# Mutations in an antibody Fv designed against a bacterial DUF721 domain-containing protein

Target sequence: MPFFTVKKVMAQVLKEYNLADDVETCRIFSKWKEIVGERIAEHTNPVRVRERILYVEVDDPLWLAQMKYMKEEILLKIEGMVKGGVIRDIRFFLHHA

Starting Fv, numbered sequentially along each chain: VH: QVQLTESGPGLVAPSQSLSITCTVSGFSLTSYAVHWVRQPPGKGLEWLVVISSTGFTLYNSALKSRLSISKDNSKSQVFLKMNSLQTDDTAMYYCARGRTMDYWGQGTTLTVSS VL: DIELTQSPATLSVTPGDSVSLSCRASQSIDDWLHWYQQKSHESPRLLIKYASTLESGIPSRFSGSGSGTDFTLSINSVETEDFGMYFCQQQYNPPYTFGGGTKLEIK

Computed backbone of the complex, before any changes:
């Protein structure tokens, strides 16, 4: 009785629906707290990647103003902890309720 | 004004260790990363390592087993150590600021020779 | 590792000439390429960042173009102070490698 190889089927489904391009984005999102640290993670949420720009919403205008000083740090950590070439820039914006 | 200044031993025997210091002024090590880059005599530039504003590090994988970087933010100093020196480690060693390496020190020469 | 190949290795020109220096990457690096000048016995100096953005304080006769794998540094009307070495660097993926350099020298 042949056994169904779940790993091969999942890889083919991801390619067929063009989902494989999002794997590195998912790794950035899942590691966000590790990348930015707990305090920053409490005030920020990565929401999407578009054209290699990471969009991050921020819940507080004071944190928003400070995040520009963290951009280079975050890019370096993504390159080291996830992969280079995935994110070229980060855009921070204020969350609207 | 932004300034970086490297200092080191100058001459070192093979198999010993290098320790060089980058002293910075005009900016805070808590706001900018610092890179180390070397240049053998008459040759091109080789990127070695970066230490980020929060202390995160990335090493050139070819040299990672021999390199160590650290910093003291309060003294505005970045420290580079390299073990098991060989004659082909002879080079000018530079530190440079930030992602675009917009400011460089004057460099310090290391000669590895008996 | 991403290799950067600079050509020509040496470029001999007369002041007033216009020149172009090539940097080719072994894979696409988008626009994550920087250009540096190094004069004899000096440290490198940033000229162009992100392929085409002129660094503050650099003369407008310098310009950069390209994306992906092929990049060009152009100097319109070379001046005597421009002679020296020119290096490209990628910061797309570690290790952040440099090209081998192009020597710009007086003819």
């Amino acid at each position: 009785m042949p056994f169904f190889t779940v790993k091969k089927v999942m890889a083919q489904v991801l390619k067929e629906y063009n989902l494989a391009d999002d794997v590195e984005t998912c790794r950035i999102f899942s590691k966000w707290k590790e990348i930015v640290g707990e305090r920053i993670a409490e005030h920020t949420n990565p929401v999407r990647v578009r054209e290699r720009i990471l969009y991050v919403e921020v819940d507080d205008p004071l944190w928003l103003a400070q995040m520009k000083y963290m951009k280079e740090e975050i890019l370096l950590k993504i390159e080291g902890m996830v992969k280079g070439g995935v994110i070229r820039d980060i855009r921070f914006f204020l969350h609207h309720a | 004004q932004v300034q970086l200044t490297e200092s080191g031993p100058g001459l070192v025997a093979p198999s010993q260790s290098l320790s060089i210091t980058c002293t910075v002024s005009g900016f805070s090590l808590t706001s900018y990363a610092v890179h180390w880059v070397r240049q053998p005599p008459g040759k091109g530039l080789e990127w070695l390592v970066v230490i980020s504003s929060t202390g995160f590090t990335l090493y050139n994988s070819a040299l990672k087993s021999r390199l160590s970087i650290s910093k003291d933010n309060s003294k505005s100093q970045v420290f580079l150590k390299m073990n098991s020196l060989q004659t082909d480690d002879t080079a000018m060693y530079y530190c440079a600021r930030g992602r675009t390496m917009d400011y460089w020190g004057q460099g310090t020469t290391l000669t590895v020779s008996s | 590792d991403i290799e950067l190949t600079q050509s020509p290795a040496t470029l001999s020109v007369t002041p007033g000439d216009s020149v172009s220096l090539s940097c080719r990457a072994s894979q696409s690096i988008d626009d994550w390429l920087h250009w540096y000048q190094q004069k004899s016995h000096e440290s490198p100096r940033l000229l162009i960042k992100y392929a085409s953005t002129l660094e503050s304080g650099i003369p407008s006769r310098f310009s950069g173009s390209g994306s992906g794998t092929d990049f060009t540094l152009s100097i319109n009307s070379v001046e005597t102070e421009d002679f020296g070495m020119y290096f490209c660097q990628q910061q797309y993926n570690p290790p952040y490698t440099f090209g081998g350099g192009t020597k710009l020298e007086i003819k």

All structures and binding changes described here are computational predictions, not laboratory measurements.

## Round 1: heavy-chain Thr54 to Ile; light-chain Tyr96 to Ile

Thr54, in CDR-H2, hydrogen-bonds to and rests against target Glu73. Tyr96, in CDR-L3, touches target Leu76 and hydrogen-bonds to Glu79. Computed binding goes down sharply, and the starting design remains the parent. The variant cannot be placed reliably on the target. Both mutations remove a hydroxyl facing a carboxylate, which may contribute to the loss.

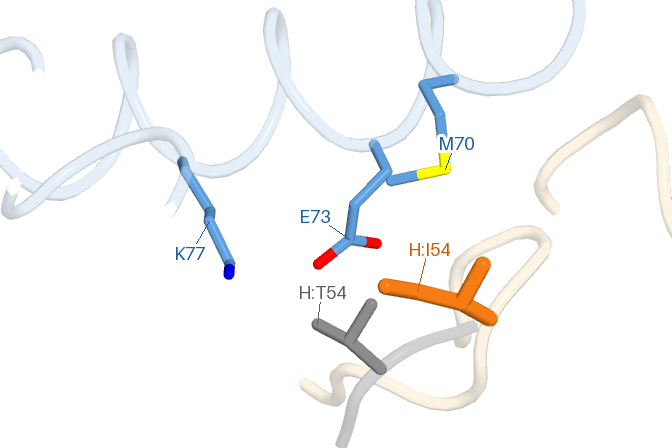
Heavy-chain Thr54 to Ile beside target Met70, Glu73 and Lys77, with the old side chain gray, the new one orange and target residues blue. Dashes in these pictures mark polar contacts in a single prediction; a bond that most other predictions lack is treated as absent in the text.

## Round 2: light-chain Gln91 to His and Tyr92 to Trp

In CDR-L3, Gln91 only grazes target Glu79, while Tyr92 lies against target Gly85 and hydrogen-bonds to its backbone. The pair is predicted to boost binding and is carried forward. His91 remains marginal. Trp92 keeps the backbone-to-backbone bond and packing at Gly85 and also reaches target Arg52. Its broader ring plausibly covers this loop surface better, although His91 may contribute.

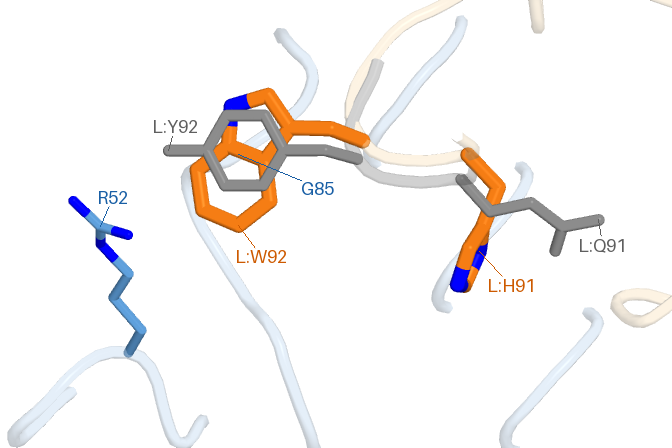
Light-chain Gln91 to His and Tyr92 to Trp, with target Arg52 and Gly85.

## Round 3: heavy-chain Phe56 to Ile; light-chain Asn93 to Asp

Phe56, in CDR-H2, covers a helical patch formed by target Leu76, Lys77, Gly80 and Met81. Asn93, in CDR-L3, contacts target Gly84 and hydrogen-bonds to its backbone. The variant ranks far worse and is discarded. No dependable binding geometry emerges. A smaller, branched isoleucine may cover the patch poorly, but its effect cannot be separated from that of Asp93.

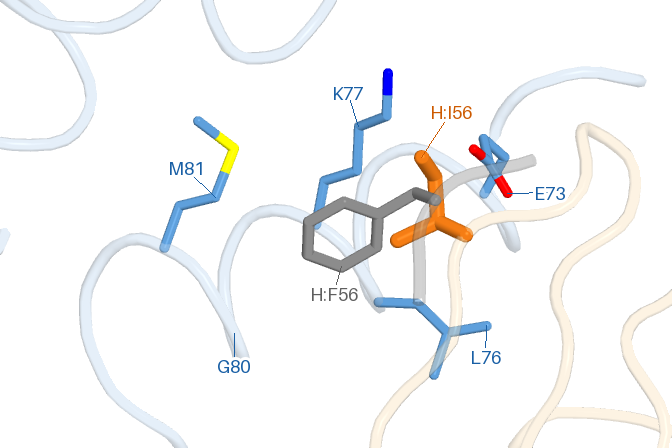
Heavy-chain Phe56 to Ile, with target Glu73, Leu76, Lys77, Gly80 and Met81.

## Round 4: heavy-chain Ser52 to Asp, Phe56 to Tyr and Leu58 to Tyr; light-chain Tyr96 to Phe

In CDR-H2, Ser52 hydrogen-bonds to target Glu73, Phe56 covers the helical patch, and Leu58 meets target Leu76 and Gly80. Tyr96 contacts target Leu76 and Glu79. These mutations are expected to reduce affinity greatly, so the parent stays. The modelled complex is too uncertain to yield contacts. Repulsion between Asp52 and target Glu73 is one possible cause, and crowding by Tyr58 another.

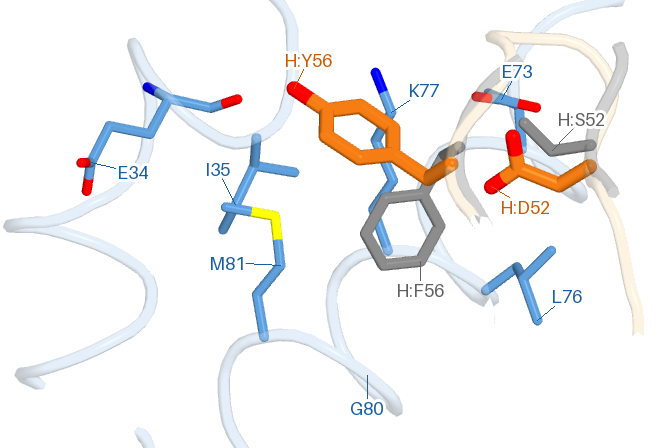
Heavy-chain Ser52 to Asp and Phe56 to Tyr, overlaid on the parent's pose, with target Glu34, Ile35, Glu73, Leu76, Lys77, Gly80 and Met81.

## Round 5: heavy-chain Phe56 to Tyr; light-chain Asp31 to Ser, Trp32 to Lys and Asn93 to Arg

Phe56 sits on the helical patch and Asn93 on target Gly84. In CDR-L1, Asp31 forms a salt bridge with target Arg88, and Trp32 leans on target Ile87 and Arg88. Computed binding is essentially unchanged, and the parent is retained.

Tyr56 and Arg93 reproduce the old contacts, so Tyr56 alone is unlikely to explain round 4. Ser31 loses the salt bridge, Lys32 touches Arg88 and hydrogen-bonds to its backbone, and light-chain Pro94 now meets target Glu79. These gains and losses may cancel.

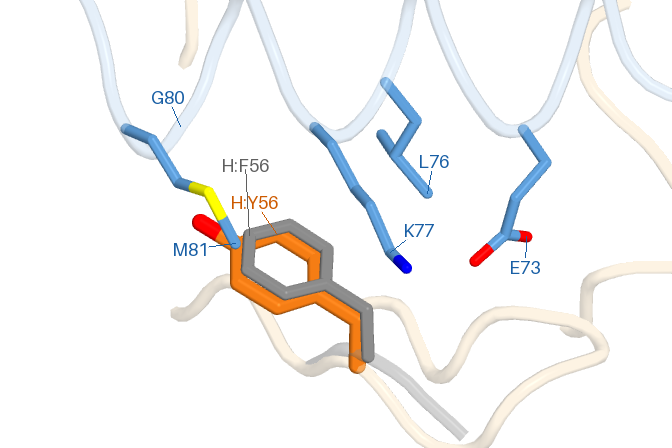
Heavy-chain Phe56 to Tyr, with target Glu73, Leu76, Lys77, Gly80 and Met81.

## Round 6: heavy-chain Thr54 to Asp; light-chain Trp92 to Tyr

In this parent, Thr54 hydrogen-bonds to target Glu73 and Lys77, while Trp92 spans target Arg52 and Gly85. The changes are predicted to diminish binding and are dropped. Asp54 forms a salt bridge with Lys77 but sits close to the like-charged Glu73, and heavy-chain Phe56 loses target Leu76. Tyr92 hydrogen-bonds to Arg52 instead of packing against it. The charge conflict and the smaller ring could both count against the variant.

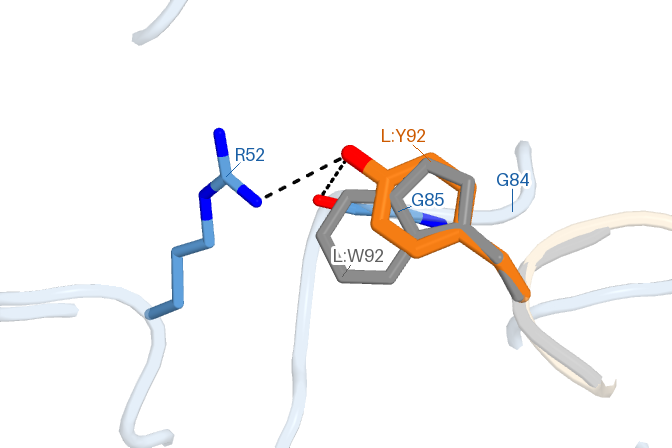
Light-chain Trp92 to Tyr, with target Arg52, Gly84 and Gly85.

## Round 7: heavy-chain Ser53 to Ala; light-chain Pro94 to Ile

Ser53, in CDR-H2, bonds to target Glu73 through both backbone and hydroxyl. Pro94, in CDR-L3, only brushes target Glu79. The variant ranks about level with the parent, which is kept.

Ala53 retains the backbone bond, suggesting that this hydroxyl is dispensable. The Ile94 backbone hydrogen-bonds to Glu79, and light-chain Tyr96 shifts its packing from target Leu76 to Glu79. Heavy-chain Arg99 loses its salt bridge to Glu79, and light-chain Asn93 its bond to target Gly84.

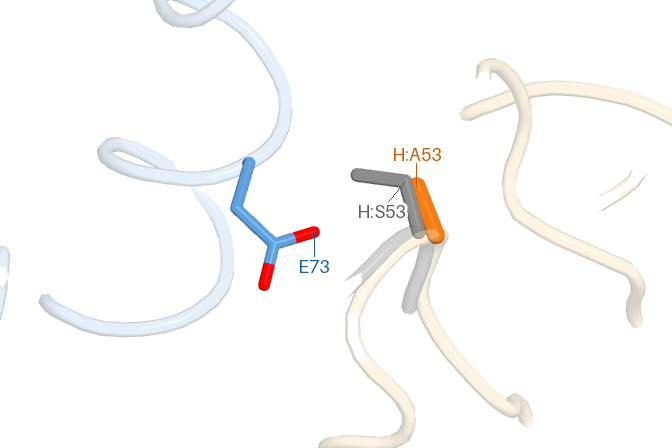
Heavy-chain Ser53 to Ala, with target Glu73.

## Round 8: heavy-chain Ser53 to Val, Thr54 to Ser, Phe56 to Met and Leu58 to Tyr

Ser53 and Thr54 hold target Glu73, while Phe56 and Leu58 cover the helix around target Leu76 and Gly80. Computed binding goes down steeply, leaving the parent in place. The variant finds no convincing pose. Replacing the ring at 56 while enlarging 58 may spoil the fit to the helix, but no single mutation can be blamed.

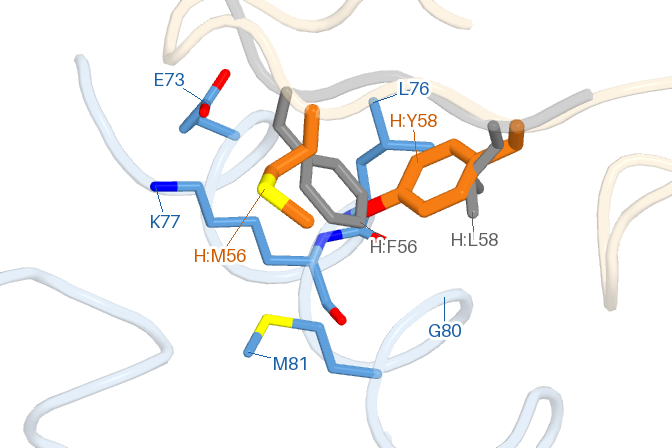
Heavy-chain Phe56 to Met and Leu58 to Tyr, overlaid on the parent's pose, with target Glu73, Leu76, Lys77, Gly80 and Met81.

## Round 9: heavy-chain Leu58 to Thr; light-chain Tyr96 to Asn

Both original residues touch target Leu76, with Leu58 also reaching Gly80 and Tyr96 bonding to Glu79. A large reduction in affinity is expected, and neither mutation is kept. The variant's placement is uncertain. Smaller, polar side chains probably leave this part of the helix poorly covered.

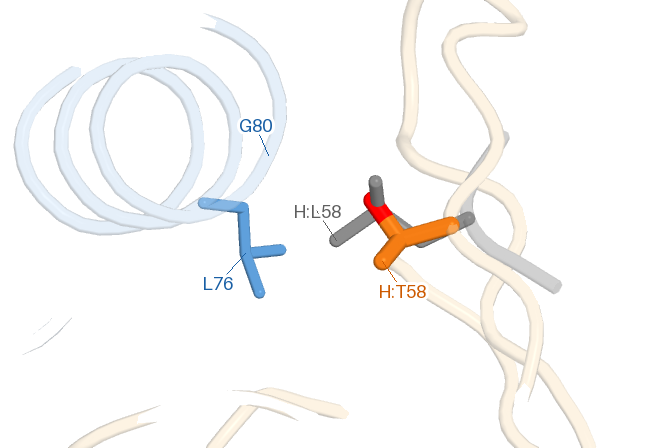
Heavy-chain Leu58 to Thr, with target Leu76 and Gly80.

## Round 10: light-chain Asp30 to Met and Asp31 to Tyr

Both CDR-L1 aspartates form salt bridges with target Arg88 in this parent. The variant ranks much worse and is set aside. No trustworthy complex is predicted. Because round 5 tolerates Ser31, the likelier problem is losing both charges at once or adding bulk beside the arginine.

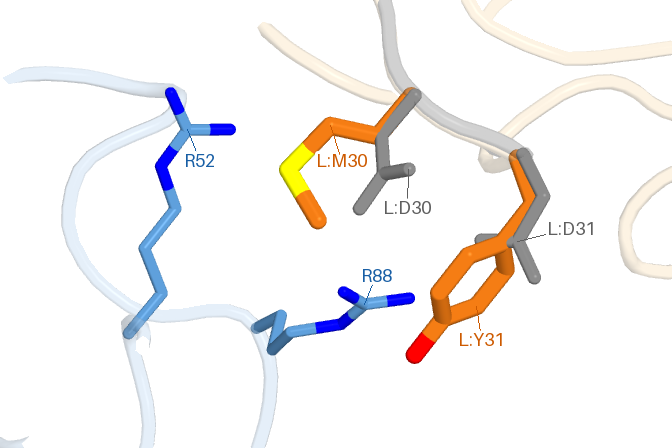
Light-chain Asp30 to Met and Asp31 to Tyr, overlaid on the parent's pose, with target Arg52 and Arg88.

## Round 11: heavy-chain Ser52 to Trp, Ser53 to Gln, Phe56 to Tyr and Arg99 to Tyr

The serines hydrogen-bond to target Glu73, and Phe56 covers the helical patch. Arg99, in CDR-H3, lies along target Glu72 and Leu75 and forms a salt bridge with Glu79. The combination is predicted to diminish binding severely, and the parent stands. No pose is well supported. Larger residues may not fit around Glu73, and Tyr99 removes a positive charge from an acidic surface.

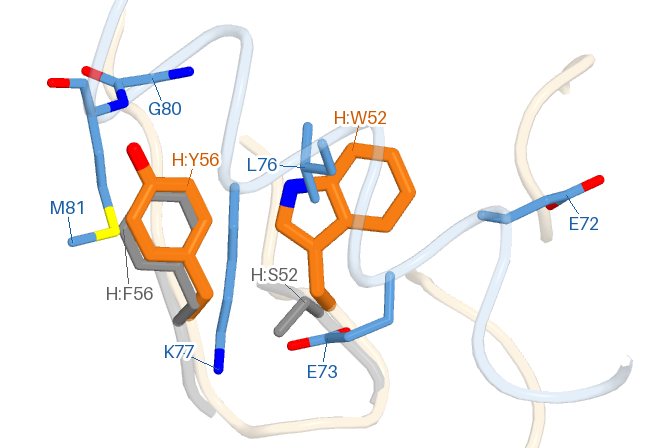
Heavy-chain Ser52 to Trp and Phe56 to Tyr, overlaid on the parent's pose, with target Glu72, Glu73, Leu76, Lys77, Gly80 and Met81.

## Round 12: heavy-chain Tyr32 to Arg, Leu58 to Ile and Thr100 to Leu; light-chain Thr53 to Glu

Leu58 touches target Leu76 and Gly80. Tyr32 (CDR-H1), Thr100 (CDR-H3) and Thr53 (CDR-L2) make no consistent target contact. Computed binding goes up, and this variant becomes the parent.

Arg32 forms a salt bridge with target Glu72, and Glu53 with target Arg88. Ile58 rests on target Glu79 and Gly80, while Leu100 still makes no lasting contact. The backbones of heavy-chain Ala33 and Thr54 gain bonds to target Glu72 and Glu73, respectively. Heavy-chain Arg99 picks up Leu76 as heavy-chain Val50 and light-chain Tyr96 leave it, and light-chain Asn93 stops packing against target Gly84. Complementary charges at previously unused positions are a plausible, though not isolated, source of the gain.

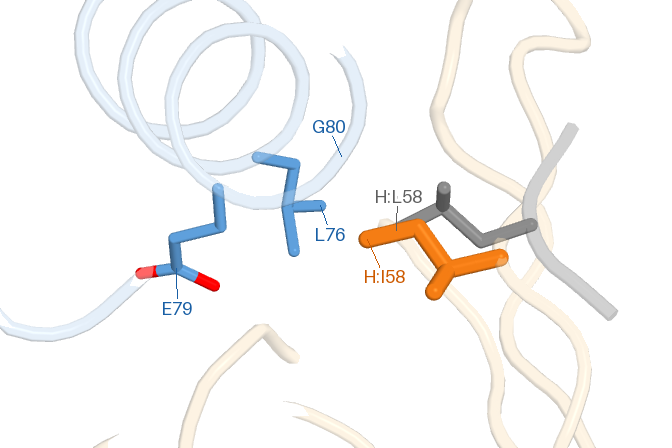
Heavy-chain Leu58 to Ile, with target Leu76, Glu79 and Gly80.

## Round 13: heavy-chain Ser52 to Ala and Ile58 to Val

Ser52 hydrogen-bonds to target Glu73, and Ile58 contacts target Glu79 and Gly80. The mutations are expected to reduce affinity substantially and are not adopted. Ala52 only skims target Glu73 and Leu76, as Val58 does Leu76 and Gly80. Each side chain loses just one non-hydrogen atom, suggesting that the hydroxyl at 52, the reach of 58, or both matter greatly.

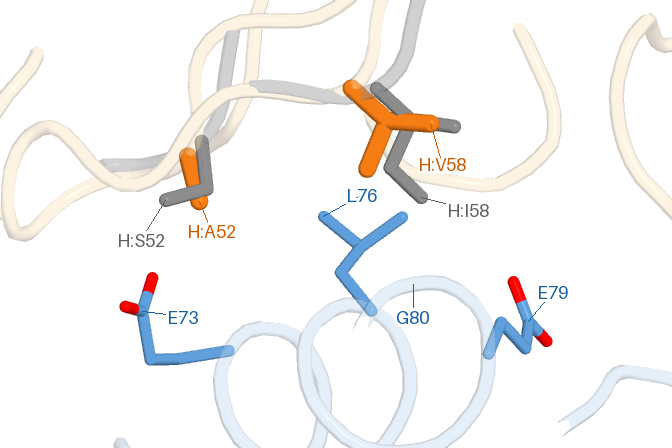
Heavy-chain Ser52 to Ala and Ile58 to Val, with target Glu73, Leu76, Glu79 and Gly80.

## Round 14: heavy-chain Gly98 to Arg; light-chain Tyr96 to Phe

Gly98, in CDR-H3, scarcely contacts target Glu72, and Tyr96 hydrogen-bonds to target Glu79. Computed binding holds roughly steady, so the parent is unchanged. Arg98 gains a salt bridge with Glu72, whereas Phe96 loses the hydrogen bond. The effects may offset each other, or both may be small, since heavy-chain Arg32 already pairs with Glu72 in the parent.

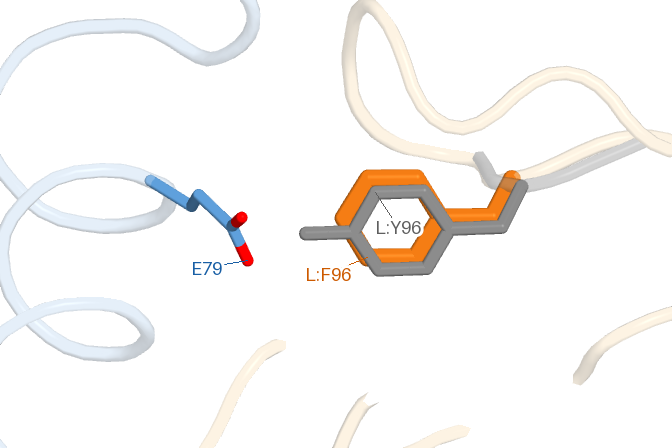
Light-chain Tyr96 to Phe, with target Glu79.

## Round 15: heavy-chain Thr54 to Lys and Ile58 to Lys

Thr54 engages target Glu73 through its backbone and side chain, and Ile58 lies on target Glu79 and Gly80. The variant ranks worse and is not carried forward.

Neither lysine forms a salt bridge. Lys54 keeps the backbone bond and packs against target Met70 and Glu73, while Lys58 bonds to the backbone of target Leu76 and Glu79. Light-chain His91 and Trp92 gain packing on target Glu79 and Gly84, respectively, but heavy-chain Phe56 loses Leu76, Gly80 and Met81. That lost coverage probably outweighs the gains.

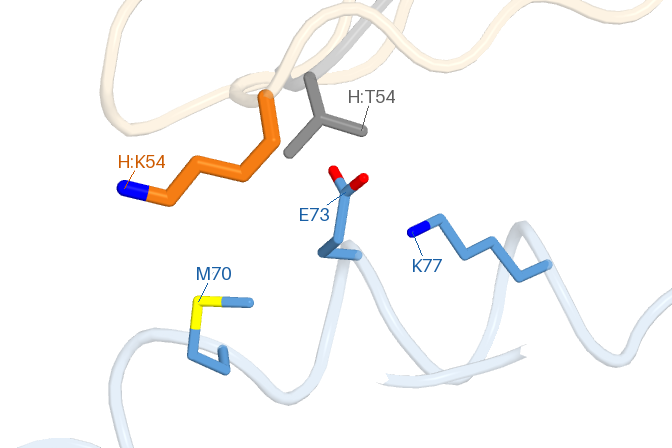
Heavy-chain Thr54 to Lys, with target Met70, Glu73 and Lys77.

## Round 16: light-chain Trp32 to Ser and Asn93 to Glu

Trp32 lies across target Gly85, Ile87 and Arg88, and Asn93 hydrogen-bonds to the backbone of target Gly84. The pair is expected to enhance affinity and is kept. Ser32 hydrogen-bonds to target Arg52, and light-chain Asp31 gains a salt bridge to the same arginine. Removing the bulky ring may let Arg52 settle against the acidic CDR-L1. Glu93 hardly touches Gly84, so its contacts do not explain the gain.

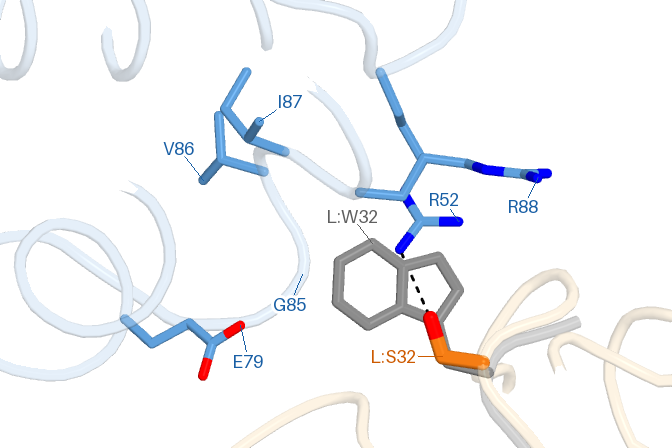
Light-chain Trp32 to Ser, with target Arg52, Glu79, Gly85, Val86, Ile87 and Arg88.

## The final design and the target's preferences

The round 16 variant is the best overall, ranking far better than the start, with a confidently predicted interface. It carries heavy-chain Arg32, Ile58 and Leu100, and light-chain Ser32, Glu53, His91, Trp92 and Glu93.

Final sequence: VH: QVQLTESGPGLVAPSQSLSITCTVSGFSLTSRAVHWVRQPPGKGLEWLVVISSTGFTIYNSALKSRLSISKDNSKSQVFLKMNSLQTDDTAMYYCARGRLMDYWGQGTTLTVSS VL: DIELTQSPATLSVTPGDSVSLSCRASQSIDDSLHWYQQKSHESPRLLIKYASELESGIPSRFSGSGSGTDFTLSINSVETEDFGMYFCQQHWEPPYTFGGGTKLEIK

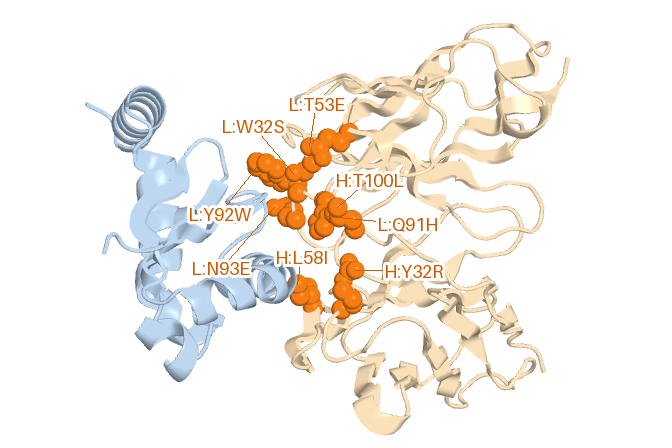
The final complex, with the target pale blue, the Fv pale orange and side chains that differ from the start as orange spheres.

On the target's helix, the predictions favor positive charges and hydrogen-bond donors facing the glutamates. Heavy-chain Arg32 pairs with Glu72, Ser52, Ser53 and Thr54 surround Glu73, and Arg99 joins light-chain His91 and Tyr96 at Glu79. The patch from target Leu76 to Met81 suits an aromatic ring at heavy-chain 56 and leucine or isoleucine at 58.

At the target's loops, they favor acidic light-chain residues at 30, 31 and 53 facing Arg52 and Arg88, with Tyr50 against Arg88, a small polar residue at 32, and Trp92 over Arg52 and Gly85. Light-chain 93 accepts varied polar residues.

Although tested only in combinations, the changes to avoid are replacing heavy-chain Ser52 or Thr54, losing the ring at heavy-chain 56 or light-chain 96, making heavy-chain 58 smaller, aromatic or charged, and exchanging both CDR-L1 aspartates for bulky neutral residues.